The binder covers a largely helical face of the putative bacterial nuclease p44, taking in parts of two helices, a short strand and the adjoining loops. The binder is a nanobody (VHH) of 115 residues. All structures and binding outcomes here come from computation, and none has been measured.

Target sequence: MREKVIERKLRELVKAKGGLALKFTSPGTAGVPDRIVFAPDGQVFFVELKAPGKTMTPRQLKTSMVLEGLGHKVRVIDSMEKVKAFVDEICSA

Starting nanobody: EVQLVESGGGLVQAGESLRLSCAASGSISDADYVGWYRQPPGKQREGVAAILRNGGTAYAESVKGRFAISKANAKNTVYLQMNSLRPEDTAVYYCKVSFSLGDYWGQGTQVTVSS

A model of the two together, with the target as the first chain:
């Protein structure tokens, strides 16, 4: 299973539940999460998408540390099962 | 569900060392990463150090070379060795375990470094 299949499912399920998942980029800043997700209740999540069984690089870890120190949420999602569970969690509140 | 308990904090003099421990009530081997964060008095919380499932690490620049993160998966424990402590390291230190479906935080342990 490839990362872009997981990305498409995330985007589709979030939209179906009334949220918005966008590609996140920061020119000049390495290691930012792949996606920013806006939940219907106003919460914001950063999401790192990986192929199954893969994990973040150290650079991505450092950026995630900085975001979380500032009070933002970063999640790592590497399966369709985790996509569904994530969407159910953030869109059922 | 995982509960986290930090220990090893206290009052020390500048230049001394402390070792923080974070004991988890369940397995942390499947966590995407585990980390230490700190909140200095009157300031925002900041990331200190983190370790990935595969052992890769990241550090804040202010602690690099002085602090070392490690974990013992068999003990469900993560450690932060803090050497050459400075007054600016004074903060409440929090352990965090990050899973895909949620994060777990400890209650924090106070570290105070006097000059």

Residues are numbered sequentially along each chain, without an antibody numbering scheme. Initially, the nanobody's CDR1 and CDR2 lie against target M56, L61 and their neighbours, its framework meets target K62, M65 and E68, and CDR3 reaches target K82 and A85. Every substitution is made in the incumbent, the best nanobody so far.

## Step 1: L52I and F99M

L52 in CDR2 rests on target M56 and L61, while F99 in CDR3 only grazes target R75. It would seem that the pair leaves predicted affinity lower, so the incumbent stays. Both new residues keep their partners, but hydrogen bonds from binder Y37 to target E68 and binder S100 to the target V76 backbone disappear. The cost may be indirect.

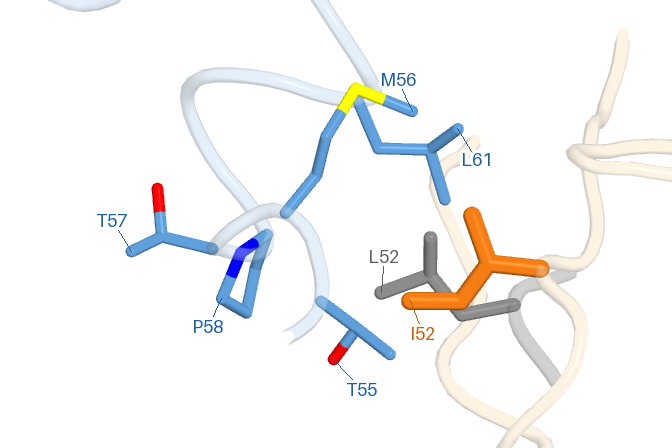
L52I near target M56 and L61, with the old side chain gray, the new one orange and target residues blue. Only one of the repeated predictions is pictured each time, with dashes for its possible hydrogen bonds; the discussion ignores those that don't recur across predictions.

## Step 2: L52V and G102A

L52 again starts against target M56 and L61, and G102 in CDR3 brushes target R75. This variant is expected to bind more strongly and becomes the incumbent. V52 keeps both partners and adds target T55, which binder R53 and N54 now also touch. A shorter side chain may let CDR2 settle closer, although A102, still marginal to the interface, could contribute.

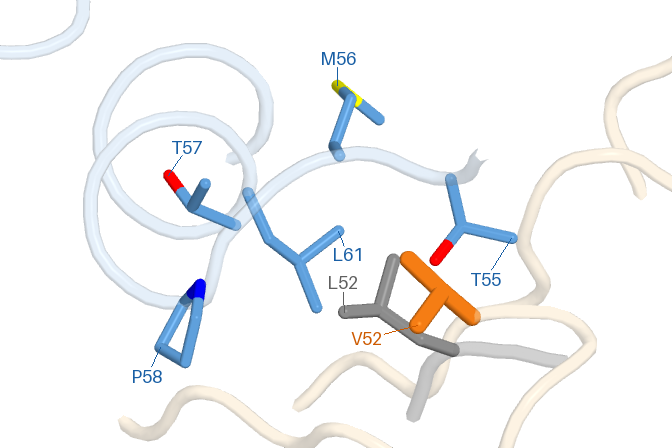
L52V beside target T55, M56 and L61.

## Step 3: N54T and F99E

N54 in CDR2 lies against target T55, and F99 skims target R75. In the model, these substitutions lower affinity, and both are dropped. T54 hydrogen-bonds to target T55, but E99 finds no steady partner. Binder V52 loses target M56, and binder S100 loses its bond to the target V76 backbone. Replacing an aromatic ring with a charge may unsettle CDR3.

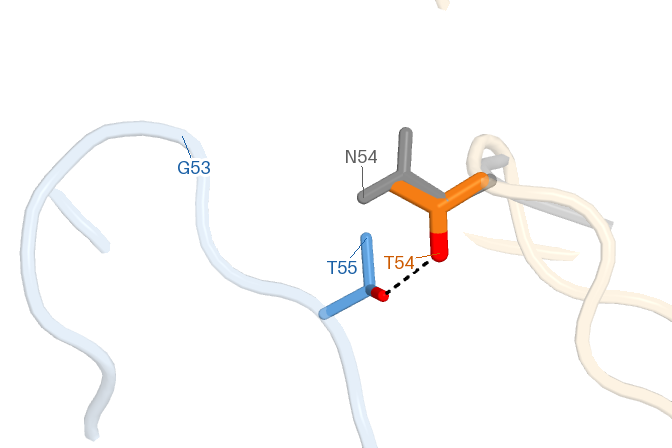
N54T beside target G53 and T55.

## Step 4: A102G and D103G

In CDR3, A102 grazes target R75, while D103 forms a salt bridge with it but also sits near the like-charged target E68. The doubly substituted binder matches the incumbent in predicted binding and is set aside. G102 remains peripheral and G103 has no steady contact. Losing an attraction and a repulsion together could balance out, and adjacent glycines may loosen the loop.

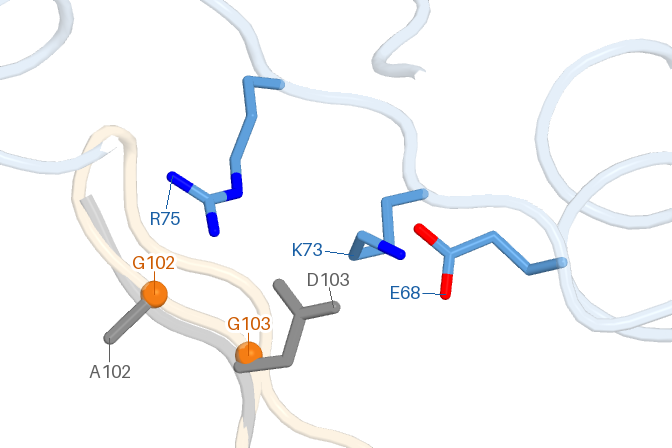
D103G and A102G near target E68, K73 and R75.

## Step 5: D103G

D103, attracted by target R75 and repelled by target E68, now changes alone. With D103G, the binder is predicted to grip the target better, and it becomes the incumbent. G103 hardly reaches target R75, so relief of the repulsion plausibly outweighs the lost salt bridge. Comparison with step 4 suggests that A102 helps in this setting, perhaps by restraining the loop.

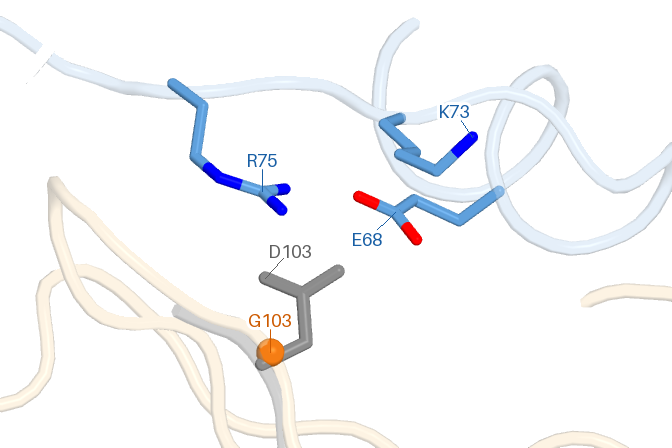
D103G near target E68, K73 and R75.

## Step 6: Y33E and S98T

Y33 in CDR1 lies on target M56, L61 and E68, hydrogen-bonding to E68 and the V74 backbone. S98 in CDR3 just reaches target E68. The pair appears to leave modelled affinity where it was and is not kept. E33 still touches target M56 and L61 and bonds to target S64 instead, while T98 stays marginal. The tyrosine's hydrogen bonds therefore seem replaceable.

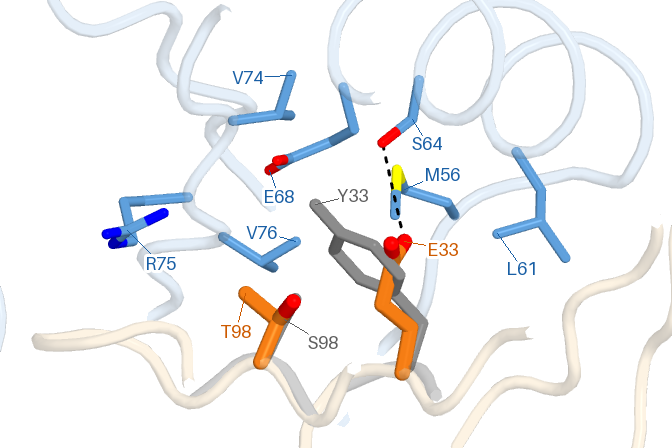
Y33E and S98T among target M56, L61, S64, E68 and V74.

## Step 7: A58L and L101Q

A58 in CDR2 contacts target L61 and K62, and L101 in CDR3 contacts target A85 and F86. Binding is expected to be on par with the incumbent, which is retained. L58 finds no new partner, and Q101 trades target F86 for E89. Salt bridges form from binder D32 to target K82 and binder R53 to target D78, possibly offsetting contacts lost by binder Y33 and V52.

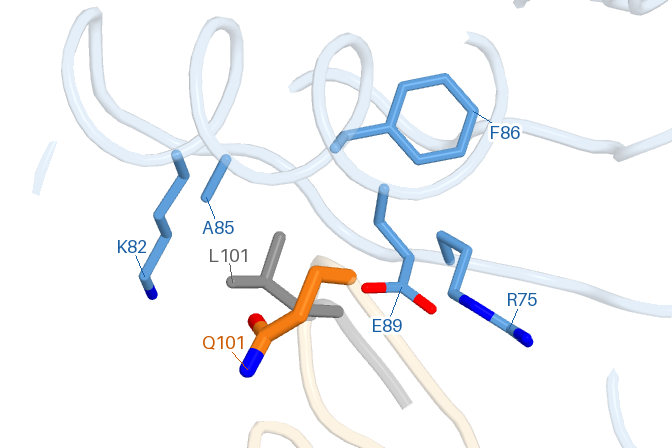
L101Q beside target A85, F86 and E89.

## Step 8: I51V and G56Y

Both CDR2 residues make only glancing contact with target L61. The substitutions keep computed affinity unchanged, and neither is carried forward. V51 remains marginal, while Y56 lies against target T57 and P58. Extra contact at this rim apparently adds little.

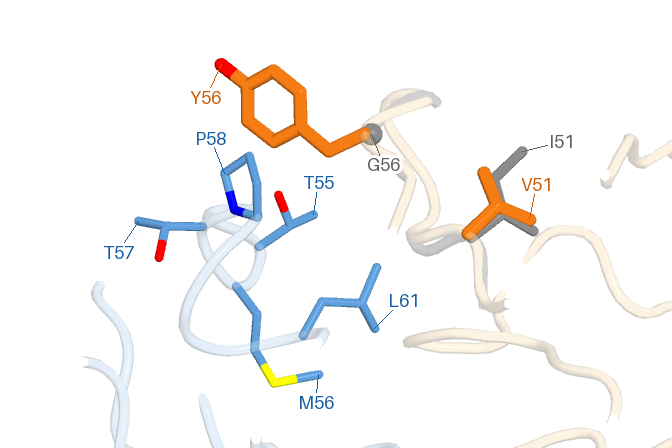
G56Y and I51V near target T57, P58 and L61.

## Step 9: N54D

N54 touches target T55 and hydrogen-bonds to it. The binder carrying N54D equals the incumbent in predicted binding and does not replace it. D54 preserves both interactions, probably because aspartate resembles asparagine in shape and can also accept a hydrogen bond.

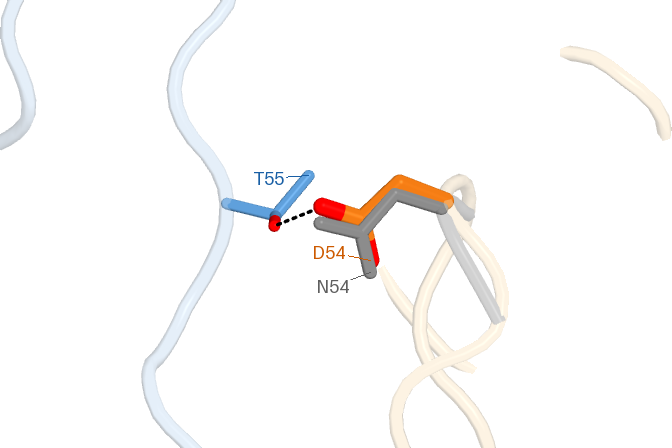
N54D beside target T55.

## Step 10: F99L and S100K

F99 brushes target R75, while its CDR3 neighbour S100 rests on target K82 and bonds to the target V76 backbone. With these substitutions, the modelled grip is far worse, and both are discarded. L99 has no steady contact, and K100 scarcely reaches target K82. A lysine near target K82 and R75 likely meets repulsion, although removing the F99 ring may share the blame.

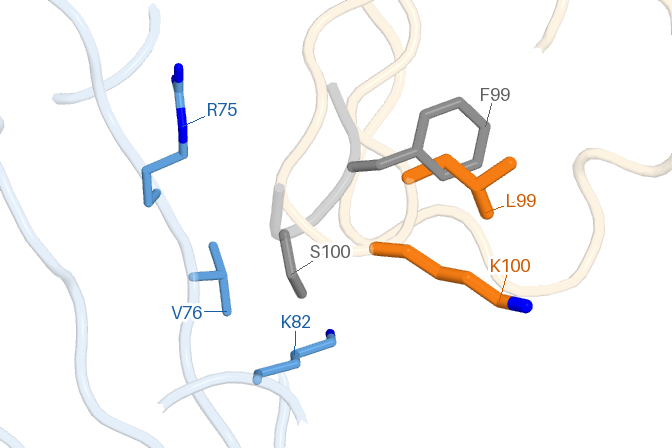
S100K and F99L near target R75, V76 and K82.

## Step 11: A50V and T57I

In CDR2, A50 sits against target L61 and M65, and T57 skims target P58 and L61. The pair leaves predicted affinity lower, so the incumbent stands. V50 keeps the same partners and I57 stays peripheral, but binder V52 loses target M56. The branched valine may prop CDR2 away from the helix.

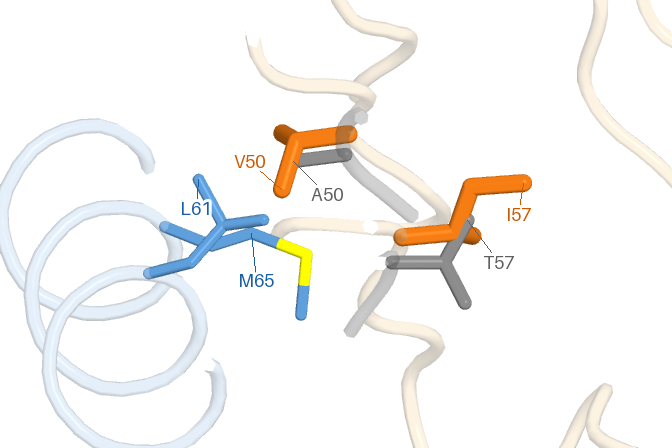
A50V and T57I near target L61 and M65.

## Step 12: V52L and A102G

V52 contacts target T55, M56 and L61, and A102 grazes target R75. Restoring the starting residues is expected to give binding on par with the incumbent, so V52 and A102 remain. G102 is peripheral, and binder L52, R53 and N54 no longer rest on target T55. The advantage from step 2 thus seems to fade once G103 is present, which the contacts do not explain.

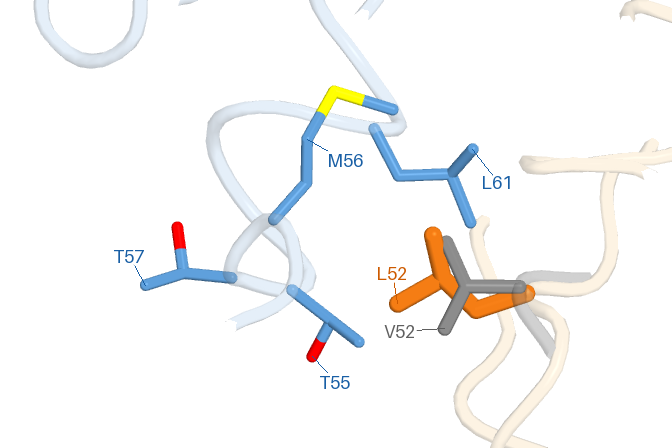
V52L beside target T55, M56 and L61.

## Step 13: Y33F and L101V

Y33 lies on target M56, L61 and E68, with hydrogen bonds to E68 and the V74 backbone. L101 touches target A85 and F86. Together, the substitutions raise predicted affinity, giving a new incumbent. F33 gives up the hydrogen bonds but adds packing against target V74 and V76, a nonpolar patch that plausibly suits a ring without a hydroxyl. V101 meets target A85 and E89, and the salt bridges seen in step 7 return. Neither substitution can be credited alone.

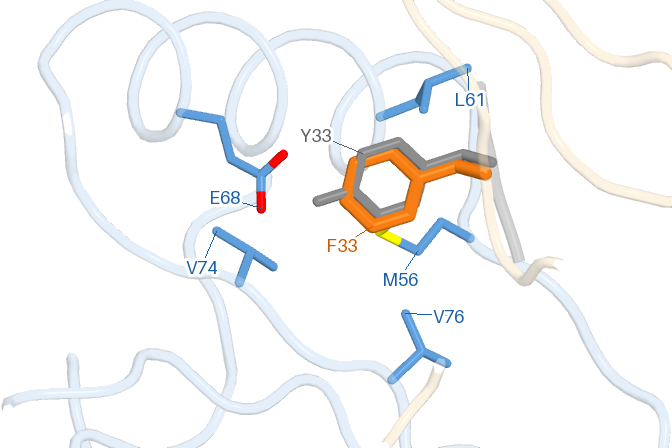
Y33F among target M56, L61, E68, V74 and V76.

## Step 14: V52W and A102F

V52 sits on target T55, M56 and L61, while A102 just reaches target R75. The binder carrying both aromatics falls far short of the incumbent in predicted binding and is dropped. The pose shifts: W52 extends to target S64, M65 and the V74 backbone, and F102 grazes target K73. Binder F33 loses target M56, and binder D32 leaves target V76 and K82 for R75. The added bulk probably cannot fit the earlier arrangement.

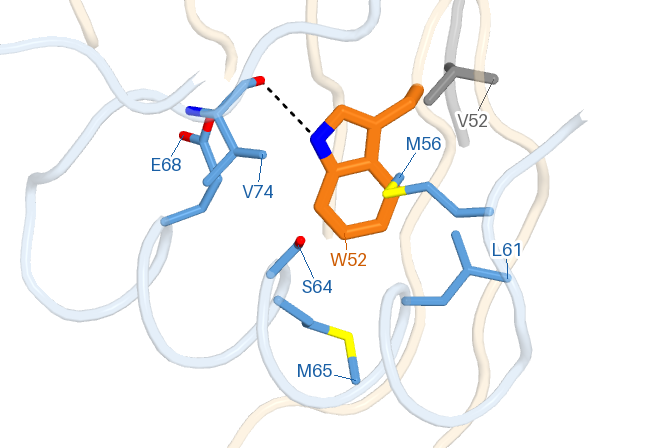
V52W among target M56, L61, S64, M65 and V74, with the old binder overlaid on the new pose.

## Step 15: T57P and F99V

T57 lightly touches target P58 and L61, as F99 does target R75. With this pair, the binder is predicted to grip far worse, and the incumbent stays. P57 has no steady contact and V99 remains marginal, yet the pose shifts, displacing binder D32 and F33 as in step 14. Proline may distort the CDR2 backbone, or F99 may be needed to shape CDR3.

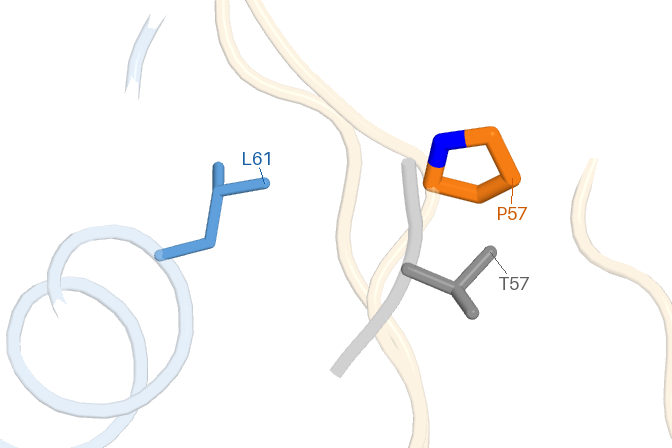
T57P near target L61.

## Step 16: S100V and V101R

S100 rests on target K82, and V101 on target A85 and E89. These substitutions leave computed affinity lower and are not retained. In a shifted pose, V100 meets target R75 and E89, while R101 forms a salt bridge with target D41 and hydrogen bonds involving target Q43, E89 and I90. These contacts apparently fail to compensate for binder F33 leaving target M56 and binder D32 leaving target V76 and K82.

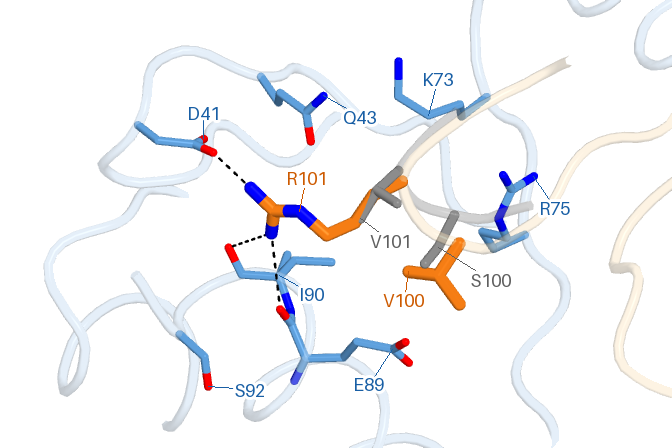
V101R and S100V near target D41, Q43, R75, E89 and I90, with the old binder overlaid on the new pose.

## Step 17: A58F and V101F

A58 touches target L61 and K62, and V101 touches target A85 and E89. The variant is expected to bind more weakly than the incumbent and is set aside. F58 adds target M65, while F101 keeps only target A85. Binder F33 loses target E68 and V74, and binder V52 loses target M56, suggesting that large rings at the edges pry the centre loose.

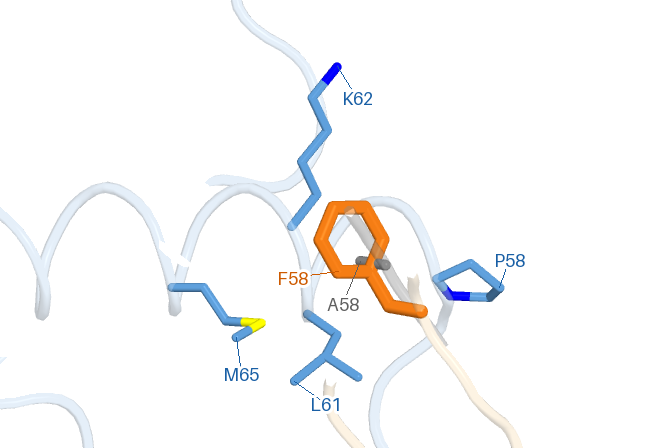
A58F beside target P58, L61, K62 and M65.

## Final design and target preferences

The best design is the incumbent from step 13, carrying Y33F, L52V, L101V, G102A and D103G. It is predicted to bind far better than the starting nanobody, and its modelled interface is confident.

Final nanobody: EVQLVESGGGLVQAGESLRLSCAASGSISDADFVGWYRQPPGKQREGVAAIVRNGGTAYAESVKGRFAISKANAKNTVYLQMNSLRPEDTAVYYCKVSFSVAGYWGQGTQVTVSS

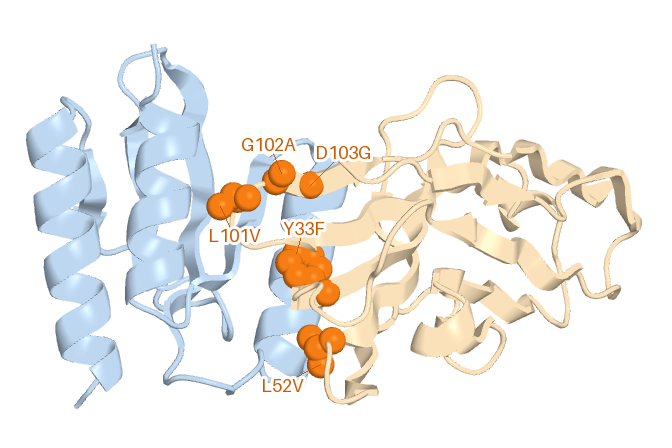
The final complex, with the target pale blue, the binder pale orange and side chains that differ from the start as orange spheres.

The predictions favor nonpolar coverage of target M56, L61, M65, V74 and V76. This comes from phenylalanine at binder position 33, alanine at 50 and 58, and a modest aliphatic residue at 52. Target T55 accepts asparagine or aspartate at binder 54, and valine at binder 101 suits the helix bearing target A85.

Around this core, the favored design complements the target's charges. Binder Y37, K96 and S98 engage target E68, while binder D32, R53 and E61 pair with target K82, D78 and K62, respectively. Of these binder residues, only S98 is varied, so their importance is inferred from the structure. Glycine is preferred to aspartate at binder 103, near target E68.

The predictions argue for keeping binder S100 and F99, since every variant replacing either does worse, though always alongside another substitution. With the same caveat, they discourage valine at binder 50, proline at 57, arginine at 101, and new aromatic bulk at 52, 58, 101 or 102, where variants tend to loosen the nonpolar core or shift the pose.